# Mutating a minibinder against a DUF952 protein

The target is a DUF952 domain-containing protein.

Target sequence: MPPILHLTRTGPWNDAQGTGVYPVPGPDPFIHCCHPRQLAGVVERFYPAPNNDVLVLTVDPDGLRFVVERAVDVGDDFPHLYGELPVDAVTDVRPLAVALADAEFADDEDDED

Starting binder, a 71-residue minibinder: SNKRYERALELFKSALESAGEKLASRVYKLAKYVVRYYKKNQPEKAKLILIKVLEKYPDSKEAKKLLKKLR

Every structure and every change in binding described here is a computed prediction, not a measurement.

Variant 1. With R7N and K32R in the binder, engagement with the target likely fades sharply. The incumbent, meaning the best design so far, is here the starting binder. Its R7, on helix 1, forms a salt bridge with the target's E104 and lies against the target's F105, while K32, on helix 2, makes no lasting contact. The variant has no reliably predicted binding mode. Asparagine is short and neutral, so losing arginine's reach and charge is the natural suspect, though this pair cannot separate the two mutations. Neither is kept.

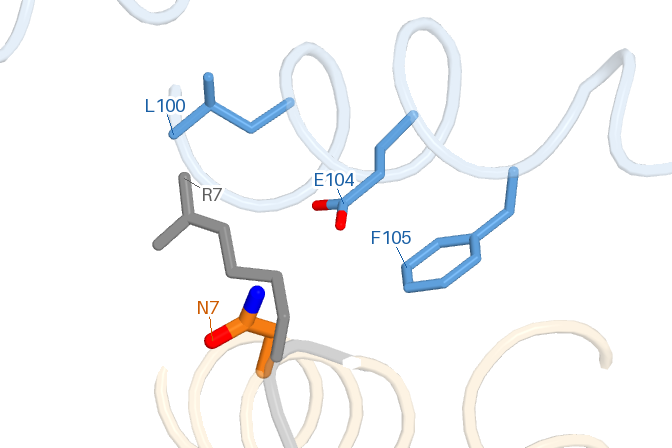
R7N near the target's L100, E104 and F105, with the old side chain in gray, the new one in orange and target residues in blue. These views use one predicted model apiece and draw its polar contacts as dashes; the description keeps to bonds found in a majority of the models.

Variant 2. Versus the incumbent, K13E is predicted to bind about equally well. The mutation reverses a charge on helix 1 of the binder, but neither the lysine nor the glutamate has a steady partner on the target. Even with an acidic target helix at the interface, charge at this position seems to matter little. K13 stays.

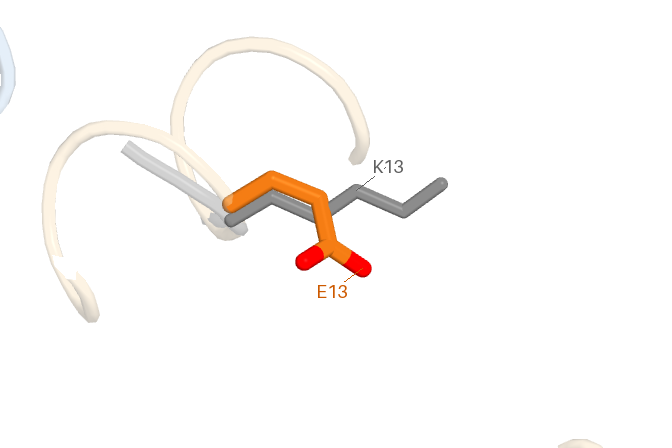
K13E, with no target residue close enough to draw.

Variant 3. If the binder undergoes S60N, its complex with the target is expected to form about as readily. Position 60 sits in a binder loop, where neither serine nor asparagine engages the target. One small polar residue replaces another away from the interface, which fits the level result. The incumbent is unchanged.

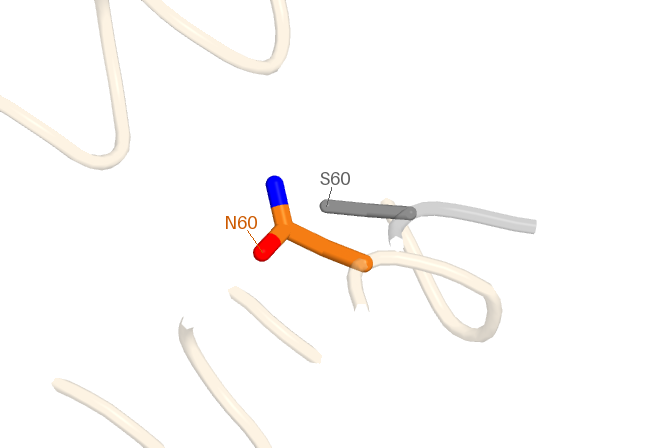
S60N, with no target residue within drawing range.

Variant 4. R4T, compared with the incumbent, is predicted to reduce affinity greatly. The binder's R4, near the start of helix 1, hydrogen bonds to the backbone of the target's E104 and rests against F105. With threonine there, the binder cannot be placed on the target with confidence. Arginine offers a long, partly nonpolar stem with hydrogen bond donors at its tip, and a short, branched threonine probably cannot do either job from the same spot. R4 stays.

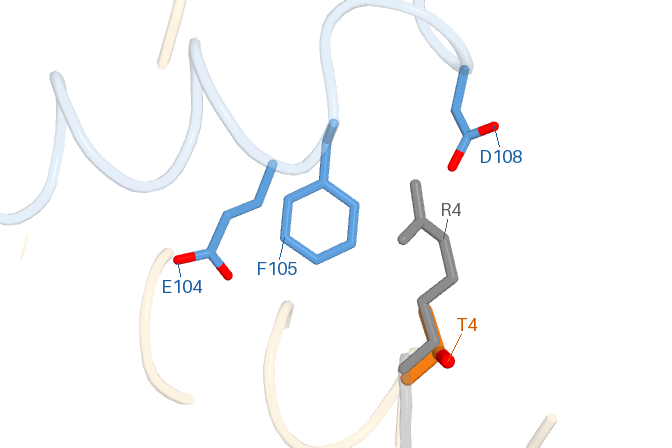
R4T overlaid on the incumbent's pose, beside the target's E104, F105 and D108.

Variant 5. Once R7K is made, binding is expected to decrease steeply relative to the incumbent. Lysine preserves the positive charge that pairs with the target's E104, yet no dependable complex emerges. This mutation stands alone, so it shows that charge is not all that position 7 supplies. Arginine's flat guanidinium group can lie against an aromatic ring and donate hydrogen bonds in several directions, which may suit E104 and F105 better than lysine's compact tip. The mutation is dropped.

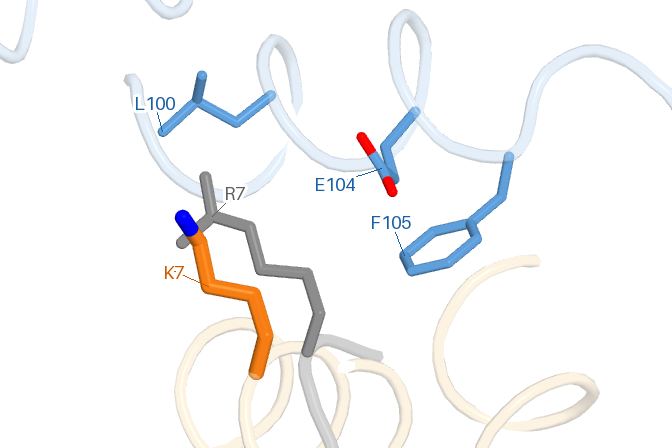
R7K beside the target's L100, E104 and F105.

Variant 6. For the variant with A8G and L30R, we'd expect binding to be much weaker than the incumbent's. The binder's A8, on helix 1, touches the target's F105, and L30, on helix 2, covers both A101 and F105. No trustworthy pose remains after the swap. Glycine removes a methyl group and tends to loosen a helix, while arginine puts a charge into a nonpolar contact. Either could spoil the fit around F105, and neither is carried forward.

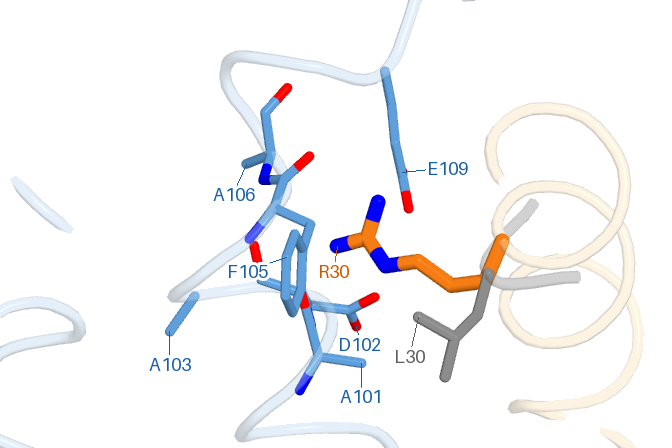
L30R overlaid on the incumbent's pose, among the target's A101, D102, F105 and A106.

Variant 7. The A15V variant's engagement with the target likely falls a long way. A15, on helix 1 of the binder, only grazes the target's A97 and V98, so a larger nonpolar residue might seem a good way to close the gap. With valine, however, the prediction settles on no convincing arrangement. Valine branches right next to the backbone and is less comfortable in a helix than alanine, so its shape may be awkward here. A15 stays.

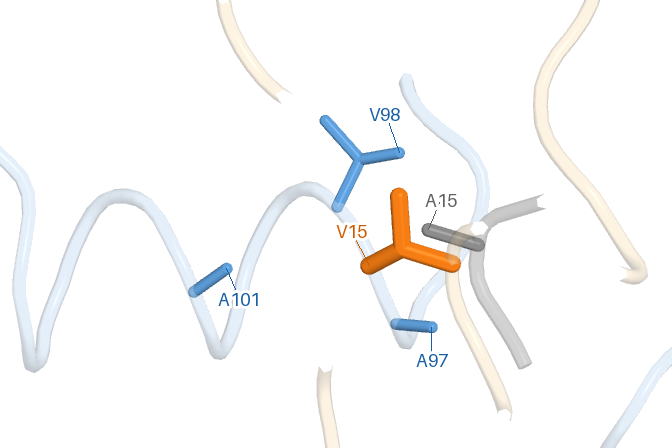
A15V facing the target's A97, V98 and A101.

Variant 8. Versus the incumbent, S18F is predicted to bind worse. The binder's S18, on helix 1, sits against the target's P95, whereas the phenylalanine meets N52 instead. Farther away, the binder's R36 gains a salt bridge with the target's D110, and K29 loses touch with E109. The ring may be too large for the place beside P95, and the new contacts apparently do not make up for the old ones. Serine is retained.

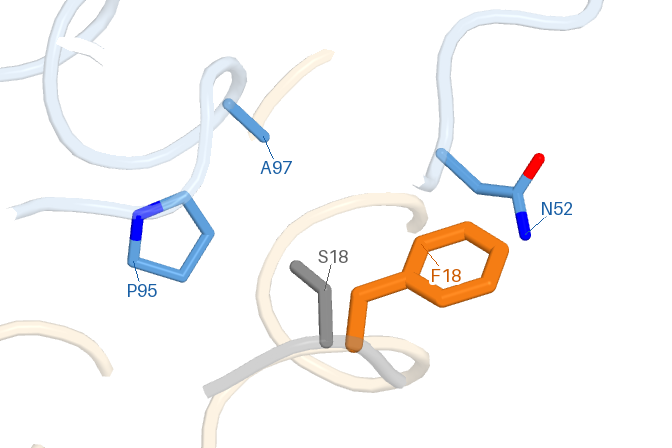
S18F near the target's N52, P95 and A97.

Variant 9. If the binder undergoes L23D, the complex is predicted to form far more readily. On helix 2, L23 leans on the target's P95, while the aspartate lies against V98. The neighboring binder residue K22 now forms a salt bridge with the target's D92 and a hydrogen bond to the backbone of V93, although the binder's L11 gives up its contact with A101. The shorter side chain plausibly lets this end of helix 2 settle against the target's strand. A negative charge may also be welcome near the target's R94, which in the starting design is close to the binder's like-charged R26, but D23 shows no salt bridge of its own. This variant becomes the incumbent.

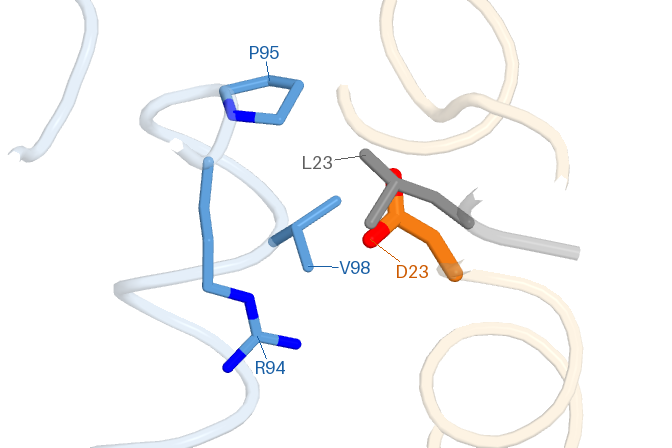
L23D beside the target's R94, P95 and V98.

Variant 10. R26S with L30F, compared with the new incumbent, is predicted to reduce affinity substantially. Both positions are on helix 2. The binder's R26 lies along the target's V98 and forms a salt bridge with D102, but serine loses the bridge and hardly reaches V98. F30 meets A101 and F105, just as leucine does. On helix 1, L11 and A15 gain nonpolar contacts with the target, while R7 comes away from F105. The missing salt bridge is a likely cost, though the bulkier F30 could also be disturbing the fit. Both mutations are discarded.

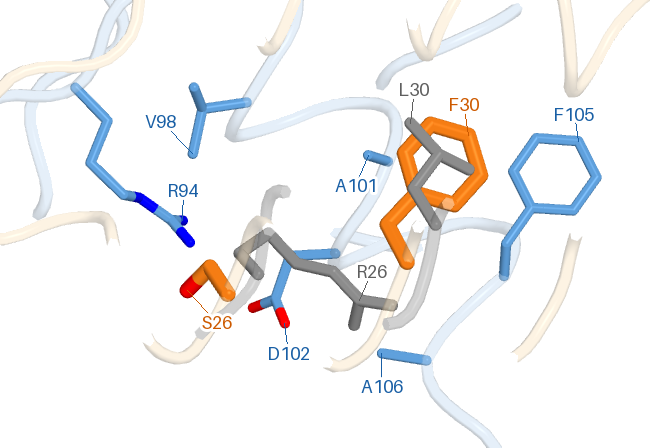
R26S and L30F with the target's V98, A101, D102 and F105.

Variant 11. With S14Y and Y33E in place, binding is expected to drop well below the incumbent's. The binder's S14, on helix 1, only brushes the target's A97, whereas tyrosine makes fuller contact and hydrogen bonds to N51. On helix 2, Y33 spans the target's F105, D108 and E109, but glutamate keeps only F105. The salt bridge from the binder's R4 to D108 also disappears, as does the contact between S18 and P95. Replacing a broad ring with a negative charge beside acidic residues looks unfavorable, although Y14 may share the blame despite its new bonds. Neither is kept.

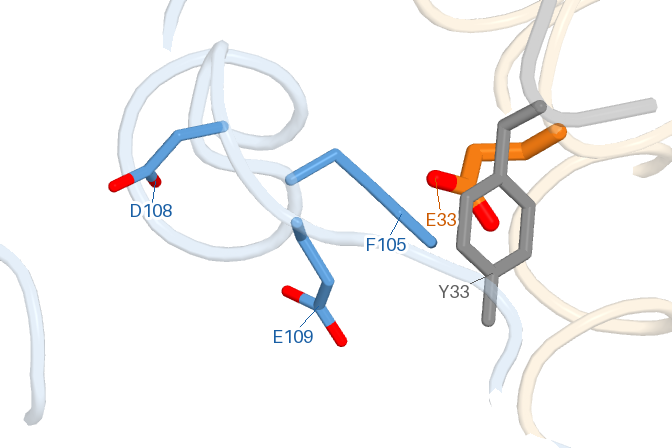
Y33E next to the target's F105, D108 and E109.

Variant 12. For A8V together with L11F, we'd expect much weaker binding than the incumbent's. These binder residues lie a turn apart on helix 1, with A8 touching the target's F105 and L11 touching L100 and F105. Enlarging both leaves the binder without a credible placement. The new side chains are still nonpolar, so crowding around F105 is a reasonable explanation, but we cannot assign it to one of them. A8 and L11 stay.

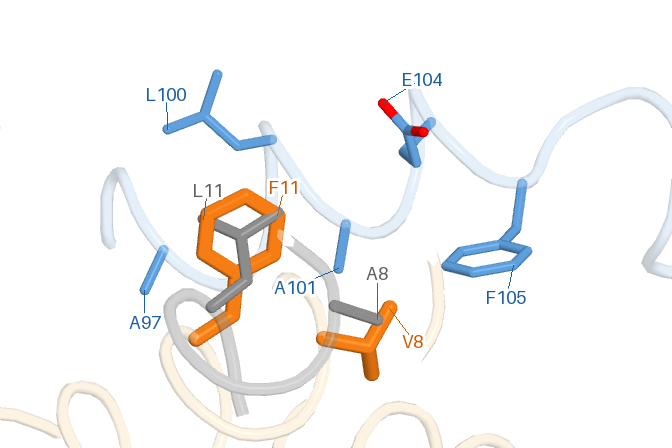
A8V and L11F near the target's L100, A101, E104 and F105.

Variant 13. With R7K and R36K, engagement with the target likely fades markedly. This time the lysine at position 7 can be placed, and it keeps the salt bridge to the target's E104 but not the contact with F105. On helix 2, the binder's R36 just skims D108 and E109, and K36 has no steady partner. The binder's Y33 also loses D108, while L11 picks up A97 and A101. Since R7K alone is already costly in the starting design, it probably contributes here, perhaps through the lost F105 contact. Both arginines remain.

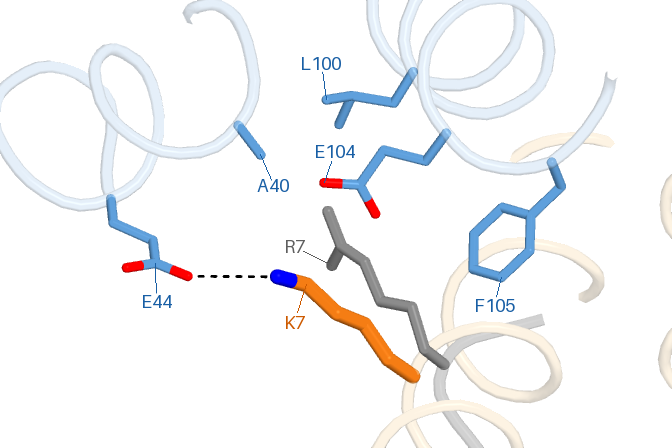
R7K with the target's L100, E104 and F105.

Variant 14. Versus the incumbent, the binder with S14L and A15L is predicted to bind worse. Like serine, L14 barely reaches the target's A97, while L15 makes fuller contact with A97 and V98 than alanine does. On helix 2, however, K22 loses its bonds to the target's D92 and V93, and D23 leaves V98. These are the very contacts that arrive with L23D. Extra bulk on helix 1 may hold helix 2 away from the target, and together with A15V this hints that position 15 is best left small. The incumbent stands.

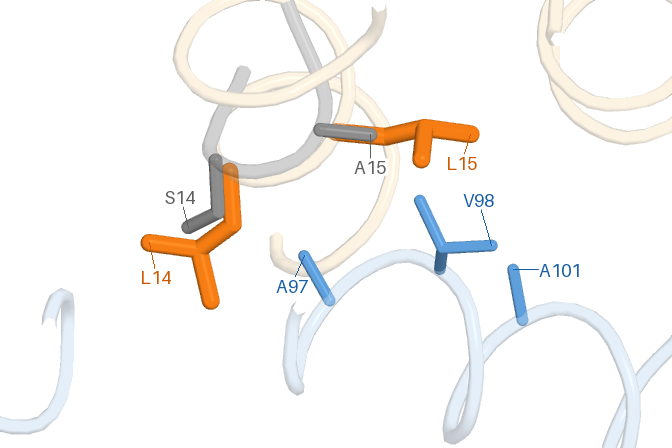
S14L and A15L facing the target's A97, V98 and A101.

Variant 15. If the binder undergoes Y57F and S60N, the complex is expected to form more readily. Both are loop positions, and neither has a steady target contact before or after. At the interface, the binder's A15 now sits properly against the target's A97 and V98. S60N alone makes little difference in the starting design, which points toward Y57F or the combination, but Y57F is never tried alone. Removing the tyrosine hydroxyl might subtly adjust the binder's own fold, though the contacts do not show how. Both mutations join L23D in the new incumbent.

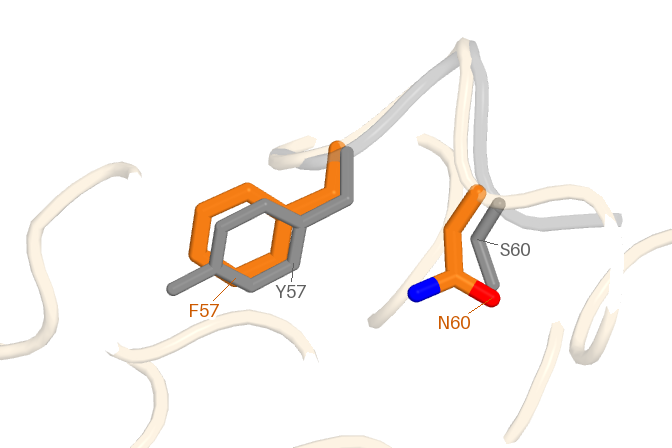
Y57F and S60N, with no target residue near enough to draw.

Variant 16. A8W with S18A, compared with that incumbent, is predicted to reduce affinity greatly. On helix 1, W8 reaches the target's D108 as well as F105, and A18 keeps serine's contact with P95. The binder shifts on the target: R4 loses its hydrogen bond to the E104 backbone, and both R4 and R7 leave F105. In exchange, R4 touches D108 and L11 meets A101 and E104. The large tryptophan plausibly displaces the arginines from F105, although S18A is not tested separately. Neither mutation is kept.

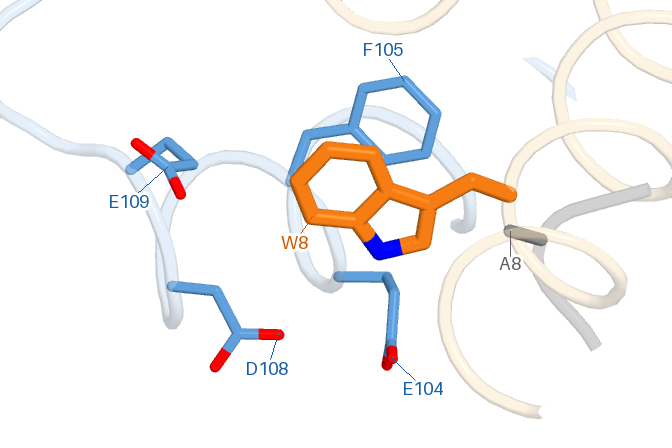
A8W among the target's E104, F105, D108 and E109.

The best design overall is variant 15, which carries L23D, Y57F and S60N. It is predicted to bind far better than the starting binder, with a confidently modelled interface.

Final sequence: SNKRYERALELFKSALESAGEKDASRVYKLAKYVVRYYKKNQPEKAKLILIKVLEKFPDNKEAKKLLKKLR

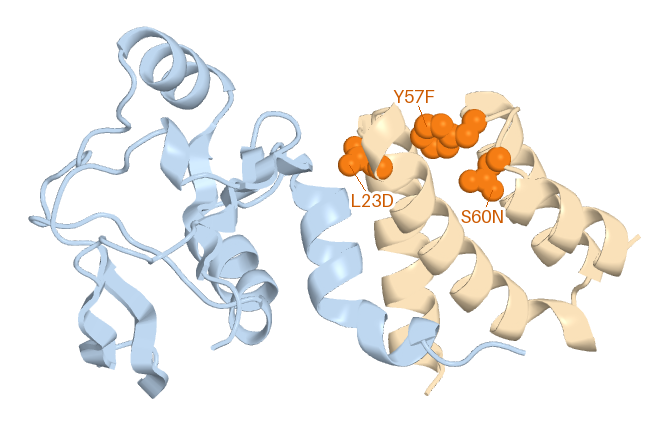
The whole final complex, with the target in pale blue, the binder in pale orange and the side chains that differ from the start as orange spheres.

The predictions favor a binder that closely surrounds the target's F105, using R4, R7, A8 and L11 from helix 1 and L30 and Y33 from helix 2. Positions 4 and 7 appear to need arginine, which can lie against the ring while bonding to E104 or, for R4, D108. Positions 8 and 15 fare best as alanine and 18 as a small residue. The predictions also favor keeping leucine at 11 and 30 and tyrosine at 33, though these are only ever changed in pairs.

Around that nonpolar center, the target's acidic residues are met by positive binder side chains: K22 at D92, R26 at D102 and E109, and K69 at D113. Position 23 is an exception, where a short, acidic aspartate gives the largest predicted gain, alongside K22's new hold on the target's strand. The loop pair F57 and N60 is worth keeping too, though its effect seems indirect. The predictions argue against shortening the interface arginines, treating lysine as a substitute for R7, placing a negative charge beside D108 and E109, or adding bulk to the target-facing side of helix 1, where a new local contact often comes at the expense of others.